Binder design against a Nocardia GAF domain-containing protein

Target, a GAF domain-containing protein from Nocardia: MHSDPPGRAGVSPVSAAGVAALLRALPGSPMAGVTAHGSTVLEIVAATTHRARMVEEAQLLHPDSPAREAAATGVPIVITDLADSSRWPGCGAELRLWGVQAVQCQPLSDDDGAVVGVLSIYTPAANVLTEELADALHPVCRCATDLLQIRRRNPPRLRRE

Starting minibinder, the first parent: MEKEEIKKLFEEAVEEIEKFPGPESEKKLYLKILRESVGSLKSDEEIIEYLEFFLAYVKLRTRQYLAEKEEQ

Structure prediction before any mutation:
Amino acid sequence: MHSDPPGRAGVSPVSAAGVAALLRALPGSPMAGVTAHGSTVLEIVAATTHRARMVEEAQLLHPDSPAREAAATGVPIVITDLADSSRWPGCGAELRLWGVQAVQCQPLSDDDGAVVGVLSIYTPAANVLTEELADALHPVCRCATDLLQIRRRNPPRLRRE
Amino acid sequence: MEKEEIKKLFEEAVEEIEKFPGPESEKKLYLKILRESVGSLKSDEEIIEYLEFFLAYVKLRTRQYLAEKEEQ
């Protein structure tokens, strides 16, 4: 058993810093964020800029959003032009007010297929994300997923603290 | 009973936004989304679940914001 109550939710500061570094390393330095999913409260783990954090909040605070759908379905959501999409009118309008025209939401799934978070990329131009960025997403999403799970996944091995 | 619980939770959410120590722009965003979201949901159960989520989020954000300011 851990020294602290096991009900302490949330991503560790070390994991949050690691996720932030992953986002900063994305090709093209896009606006991006990661939100942890898996409880009643969603937590923004990292966002590349203040604007990125605000649009990440818009996604999680609206009851319907691309990120919420990606989390619920386990399937990536790609919106190449928010002006052409009416599926999320409240969230989409808010993102456009912050200068976002395209969004890609990648569900972060653990080895059992459970979604533990969503990685979102936002661009100011209506466009498909570059091939370079698309190629980088899989390993980045895998690493982010691992970092989100660092807290208390398994009974501890015999160790010192 | 559900209507009374909704009123109580909504008032708590607004109070929590008012107490949030962050910028007015963030507080305005929170209030805007709160009102839009409650207005768009159809059942009392959905509204209650949303309000419980929203309230918990603003409390979490408040703690995070204060911790971030101390690290500056």
């Amino acid at each position: 058993m851990h020294s602290d109550p096991p009900g302490r939710a949330g991503v560790s500061p070390v994991s949050a810093a690691g996720v932030a570094a992953l986002l900063r390393a994305l090709p093209g330095s896009p606006m991006a964020g990661v939100t942890a999913h898996g409880s009643t409260v969603l937590e923004i783990v990292a966002a590349t800029t203040h604007r990125a954090r605000m649009v990440e909040e818009a996604q999680l605070l609206h009851p319907d959003s691309p990120a919420r759908e990606a989390a619920a379905t386990g399937v990536p959501i790609v919106i190449t032009d928010l002006a052409d999409s009416s599926r999320w009118p409240g969230c989409g309008a808010e993102l456009r007010l912050w200068g976002v025209q395209a969004v890609q939401c990648q569900p972060l799934s653990d080895d059992d297929g459970a979604v533990v978070g969503v990685l979102s990329i936002y661009t100011p131009a209506a466009n498909v994300l570059t091939e370079e960025l698309a190629d980088a997403l899989h390993p980045v999403c895998r690493c982010a997923t691992d970092l989100l799970q660092i807290r208390r996944r398994n009974p501890p091995r015999l160790r010192r603290e | 009973m559900e209507k009374e619980e909704i009123k109580k939770l909504f008032e708590e959410a607004v109070e929590e936004i008012e107490k949030f120590p962050g910028p007015e722009s963030e507080k305005k965003l929170y209030l805007k989304i709160l009102r839009e979201s409650v207005g768009s949901l159809k059942s009392d159960e959905e509204i209650i679940e949303y309000l419980e989520f929203f309230l918990a989020y603003v409390k979490l954000r408040t703690r995070q914001y204060l911790a971030e300011k101390e690290e500056q």

All structures and binding changes here were predicted by a computational model, and none was measured.

Mutant 1 was Arg61Tyr, in helix 3 of the binder. The arginine had formed a salt bridge with target Glu57 and rested against the similarly charged target Arg53. Predicted affinity fell sharply. The model could not place the mutant reliably, which suggested that the positive charge facing Glu57 mattered more than any repulsion from Arg53.

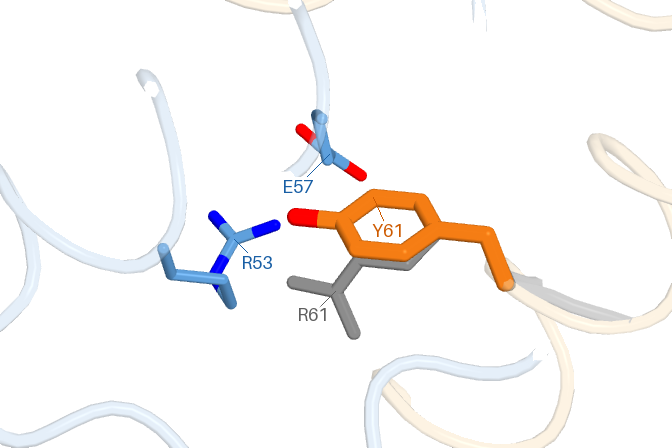
Arg61Tyr near target Arg53 and Glu57, with the old side chain gray, the new one orange and target residues blue. Throughout, dashed lines are the polar contacts of just the one model drawn; a bond that most other predictions lack is treated as absent in the text.

Mutant 2, Ser37Trp, replaced a small helix 2 residue that lay against target Pro63. It ranked lower than the parent. The binder was modelled in another position, with the tryptophan on target Ala17, Gly18, Ala21 and Leu147. The large ring probably did not fit beside Pro63.

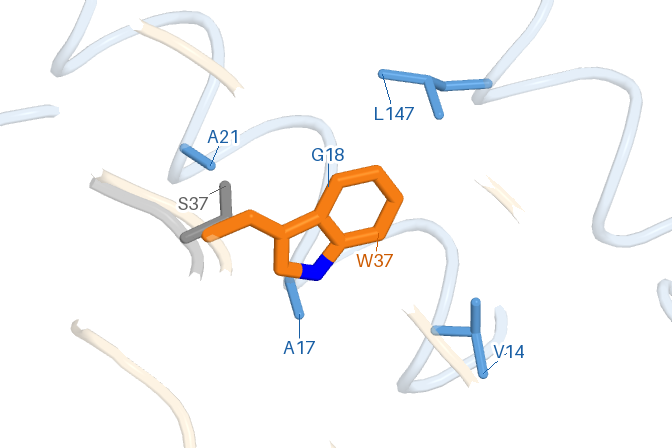
Ser37Trp with target Ala17, Gly18, Ala21 and Leu147.

In mutant 3, Ile33Gln, the replacement fell on a helix 2 side chain that contacted target Leu61 and His62. It was predicted to be severely damaging, and no dependable binding geometry emerged. A polar amide was probably a poor substitute for a branched hydrocarbon against the target leucine.

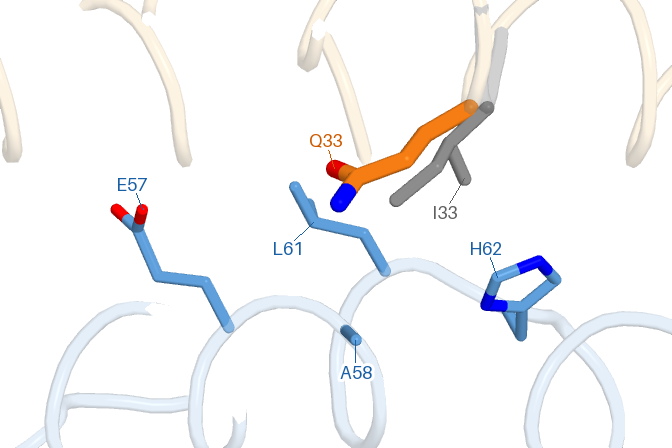
Ile33Gln with target Glu57, Ala58, Leu61 and His62.

Mutant 4 carried Phe53Tyr in helix 3, where the phenylalanine sat against target Leu42, Leu60 and Leu61. This was a much poorer predicted binder, with an uncertain placement. Tyrosine adds only a hydroxyl, but among leucines that group may have lacked both room and a hydrogen-bonding partner.

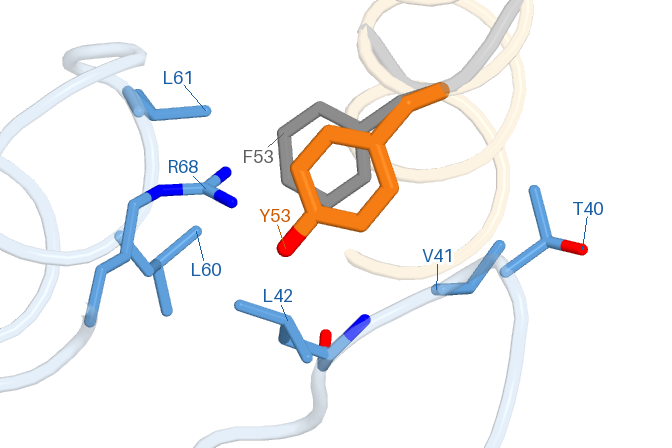
Phe53Tyr with target Leu42, Leu60, Leu61 and their neighbors.

Mutant 5 was Gln64Met, farther along helix 3. The glutamine had made a hydrogen bond to target Glu43. Predicted affinity was far lower, and the model found no convincing complex. Methionine has a similar reach but cannot donate a hydrogen bond, so the loss of a polar partner for Glu43 may have contributed.

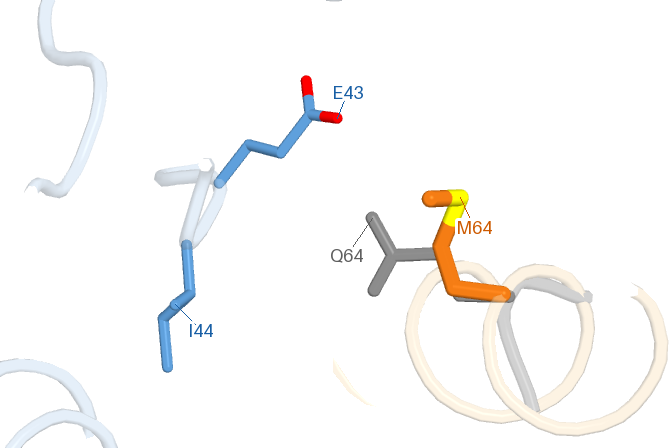
Gln64Met beside target Glu43 and Ile44.

Mutant 6, Ser37Ile, returned to the binder serine next to target Pro63. It ranked far below the parent and could not be positioned with confidence. Isoleucine is smaller than tryptophan but branches close to the backbone, and it too may have crowded the proline.

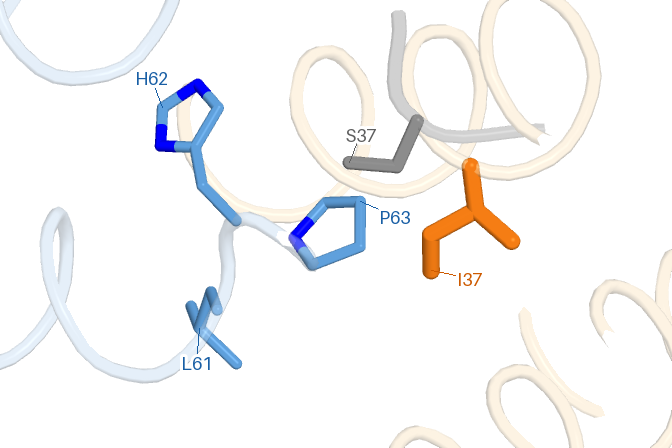
Ser37Ile near target Leu61, His62 and Pro63.

For mutant 7 the replacement was Tyr57Met. This helix 3 tyrosine had hydrogen-bonded to target Glu57 while lying against that residue, Leu60 and Leu61. Predicted affinity fell steeply, leaving no trustworthy model of the contacts. Tyrosine probably suited this mixed surface by offering a ring to the leucines and a hydroxyl to the glutamate, a combination methionine lacks.

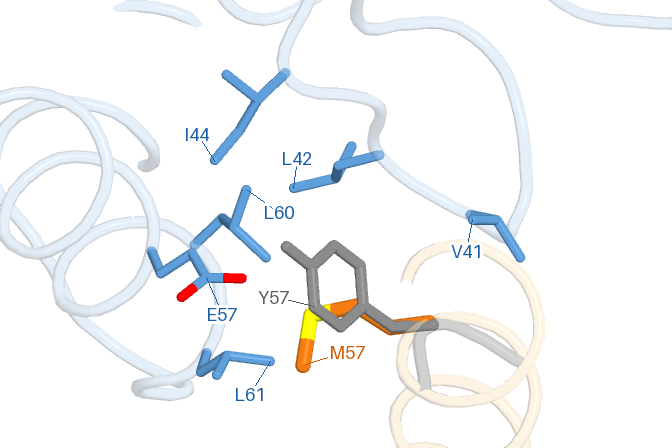
Tyr57Met with target Glu57, Leu60, Leu61 and nearby residues.

Mutant 8, Lys32Val, changed the helix 2 lysine that formed a salt bridge with target Glu94. The replacement was predicted to be highly damaging, and the binder's position became uncertain. A short, neutral valine could not pair with the glutamate, which was the likely cost.

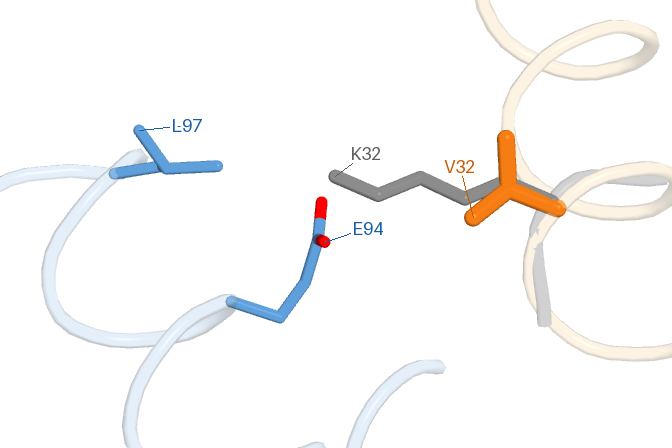
Lys32Val near target Glu94 and Leu97.

Mutant 9 was Ser25Glu, at a helix 2 position that had made no consistent contact with the target. Predicted affinity rose sharply. The glutamate formed a hydrogen bond with target His50 and lay against Met54 and Trp98, while elsewhere binder Leu60 gained a contact with target Val41. The longer side chain apparently reached a patch that serine could not, bringing an acceptor to the histidine and its methylene groups to the nonpolar residues. This mutant became the parent.

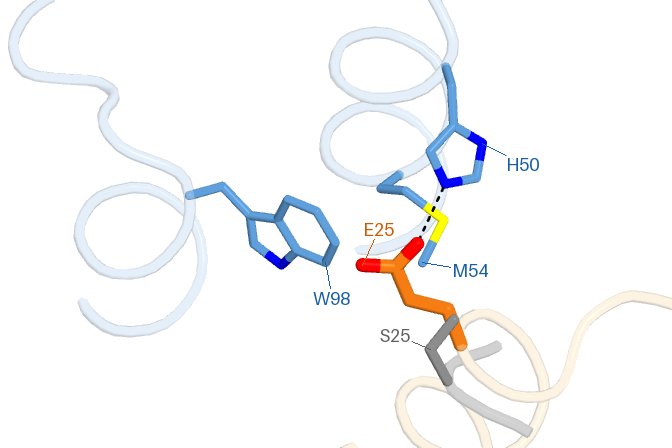
Ser25Glu with target His50, Met54 and Trp98.

Mutant 10 applied Phe53Tyr to the new parent, again at the binder ring that met target Leu42, Leu60 and Leu61. It ranked far lower, with no reliable placement. Glu25 did not compensate, and the repeat strengthened the inference that this leucine patch disfavored a hydroxyl.

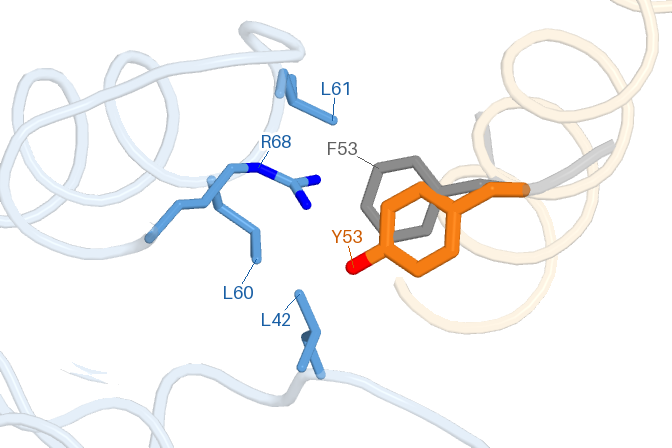
Phe53Tyr with target Leu42, Leu60, Leu61 and Arg68.

Mutant 11 carried Ser37Met, at the binder's contact with target Pro63. It was a far poorer predicted binder, and the model did not settle on a credible arrangement. Aromatic, branched and flexible side chains had now all scored below serine here. Limited space seemed the simplest explanation, although each was also less polar than serine.

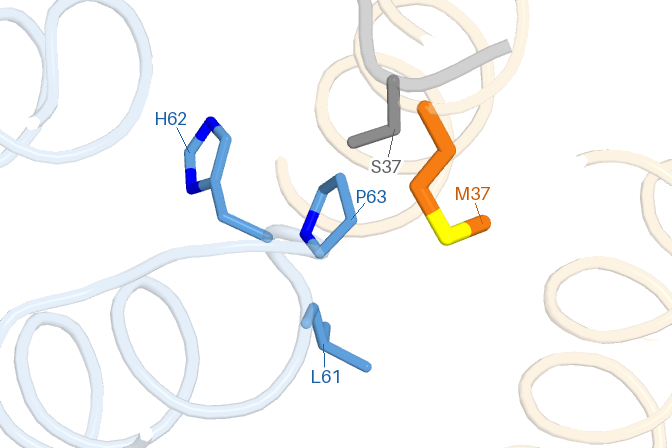
Ser37Met near target Leu61, His62 and Pro63.

In mutant 12, Leu29Met, the original helix 2 leucine had touched target Met54 and Glu94. The replacement was predicted to be advantageous. Methionine kept those contacts and also reached target Trp98, probably because its longer, unbranched chain could extend to the ring. Binder Glu25 lost its contact with Met54, and binder Lys32 lost some packing against Glu94 but kept the salt bridge. The mutant, now carrying Ser25Glu + Leu29Met, became the parent.

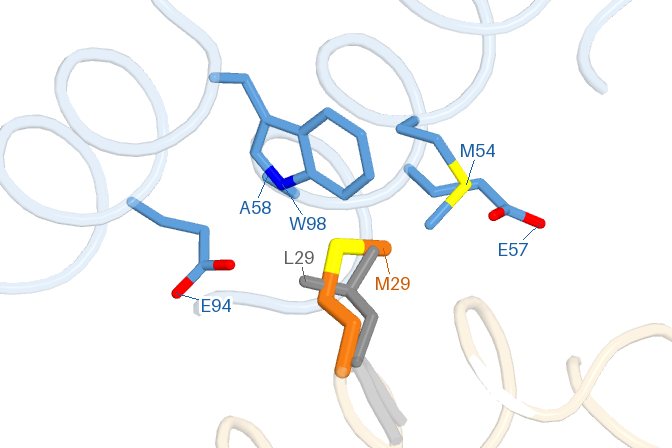
Leu29Met with target Met54, Glu94, Trp98 and their neighbors.

Mutant 13 was Glu26Ile in helix 2. The glutamate had rested on target Met54, close to the negative charge of target Glu57. Predicted affinity was much lower. The binder shifted, and the isoleucine met target Ala93 and Glu94 instead. Removing a like charge might have been expected to help, and the contacts did not explain why it failed to.

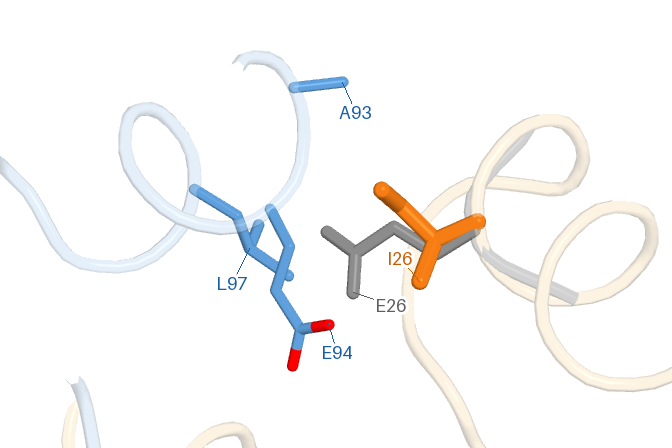
Glu26Ile with target Ala93, Glu94 and Leu97.

Mutant 14, Lys32Ser, again changed the binder's salt-bridge partner for target Glu94. It ranked far below the parent. The serine made no lasting contact with the target. Since a short polar residue and a short nonpolar one had both fared badly, the lysine's reach and positive charge were probably what counted.

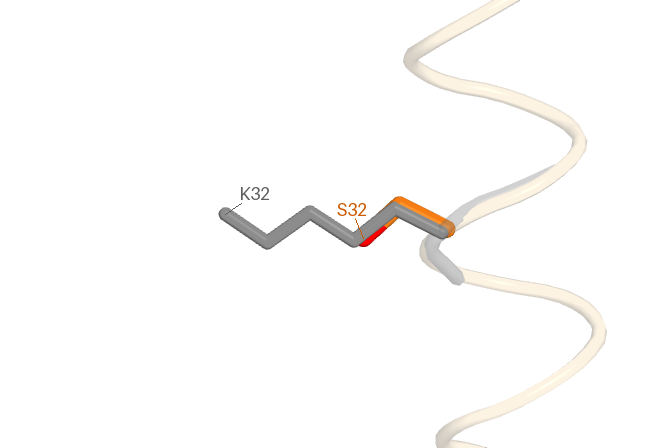
Lys32Ser, with no target residue near enough to be drawn.

Mutant 15, Arg61Glu, reversed the charge of the binder residue that paired with target Glu57 beside Arg53. Predicted affinity fell heavily. The binder took up a different position, in which the new glutamate formed a salt bridge with target Arg142. At the original site it would have faced the negative Glu57, so this result, like the tyrosine one, pointed to a need for positive charge.

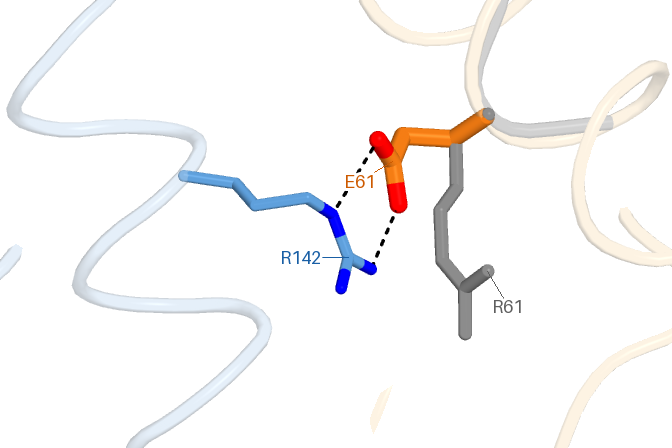
Arg61Glu with target Arg142.

Mutant 16 was Lys19Asn, at a helix 1 residue with no regular target contact. The replacement was predicted to be tolerated, ranking about level with the parent. The asparagine also stayed clear of the target, so the interface was presumably indifferent to the swap. It was not carried forward.

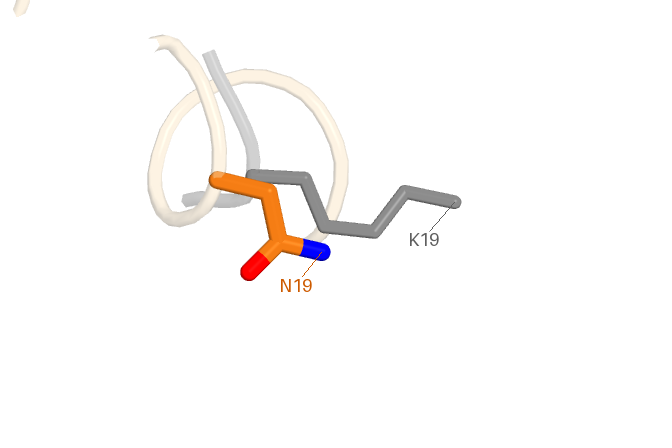
Lys19Asn, with no target residue within drawing distance.

Mutant 17 carried Leu60Val in helix 3, where the leucine only grazed target Val41. Predicted affinity was essentially unchanged. The valine sat against Val41, suggesting that either aliphatic side chain could serve at this edge of the interface. The parent kept its leucine.

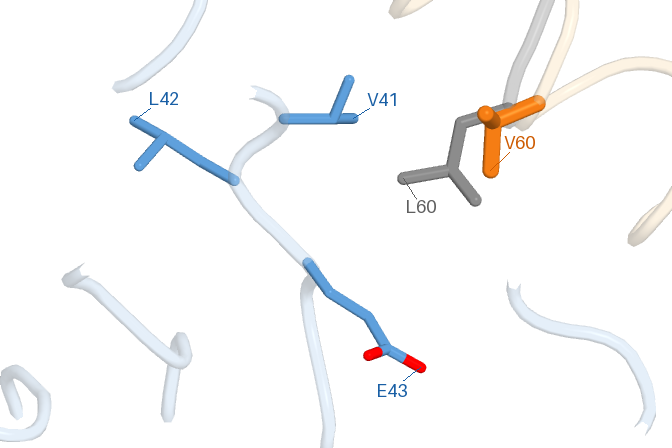
Leu60Val beside target Val41, Leu42 and Glu43.

Mutant 18 was Gln64Tyr. In this parent, the glutamine made only glancing contact with target Glu43 and Arg53. The mutant was a poorer predicted binder. In an altered binding arrangement, the tyrosine hydrogen-bonded to target His50 and the backbone of Arg51, and lay against both residues as well as Met54 and Trp98. These contacts came at the expense of the parent's placement. Methionine had also ranked lower here, so a flexible polar residue may have fitted best, though glutamine's faint contacts left the reason unclear.

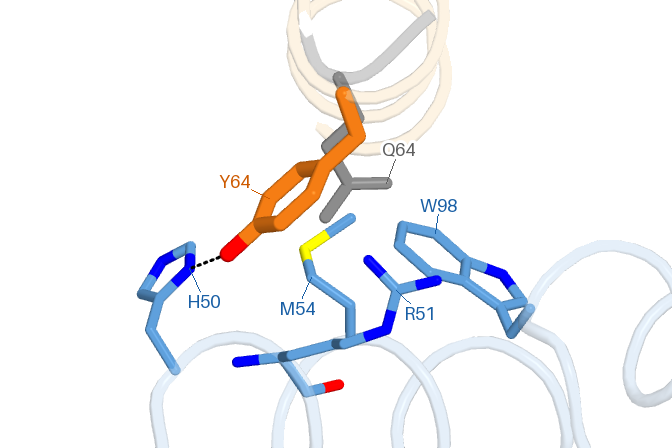
Gln64Tyr with target His50, Arg51, Met54 and Trp98.

Mutant 19, Glu25Phe, replaced the binder glutamate that hydrogen-bonded to target His50 and touched Trp98. Predicted affinity fell. The phenylalanine lay against His50 and Met54, but the hydrogen bond and the Trp98 contact were gone. Together with the earlier serine, this suggested that the position needed both reach and a polar tip. The parent was retained.

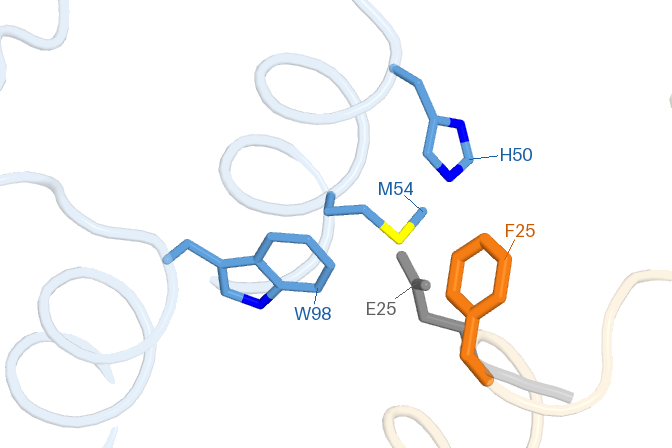
Glu25Phe with target His50, Met54 and Trp98.

The best design was mutant 12, Ser25Glu + Leu29Met. It ranked far higher than the starting design, and its interface was predicted with confidence.

Final sequence: MEKEEIKKLFEEAVEEIEKFPGPEEEKKMYLKILRESVGSLKSDEEIIEYLEFFLAYVKLRTRQYLAEKEEQ

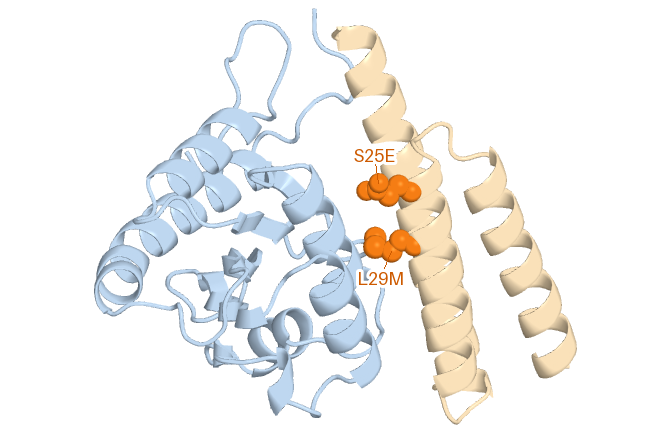
The final complex, with the target pale blue, the binder pale orange and the side chains that differ from the start as orange spheres.

The predictions favored a binder whose helices 2 and 3 covered the target's leucine patch with hydrophobic side chains. Binder Phe53 met target Leu42, Leu60 and Leu61, Ile33 met Ala58, Leu61 and His62, and Tyr57 combined leucine packing with a hydrogen bond to target Glu57. Binder Tyr30, Leu41, Tyr50 and Phe54 added contacts on or around this patch but were never varied. The charged surroundings favored long, positive side chains, with binder Arg61 facing target Glu57 and binder Lys32 facing target Glu94.

Both predicted gains came from lengthening helix 2 side chains toward the patch formed by target His50, Met54 and Trp98. Binder position 25 did best with a glutamate that could accept a hydrogen bond from the histidine, and position 29 with a flexible, nonpolar methionine that reached the tryptophan.

The predictions argued against added polarity at binder positions 33 and 53, loss of the tyrosine at 57, loss of positive charge at 32 or 61, and bulky hydrophobic residues in place of Ser37 beside target Pro63. They also favored keeping binder Glu26 and Gln64, for less clear reasons, while positions 19 and 60 accepted the replacements tried. Mutants that found new contacts by repositioning the binder all ranked lower, and the predicted gains came from extending the interface already in place.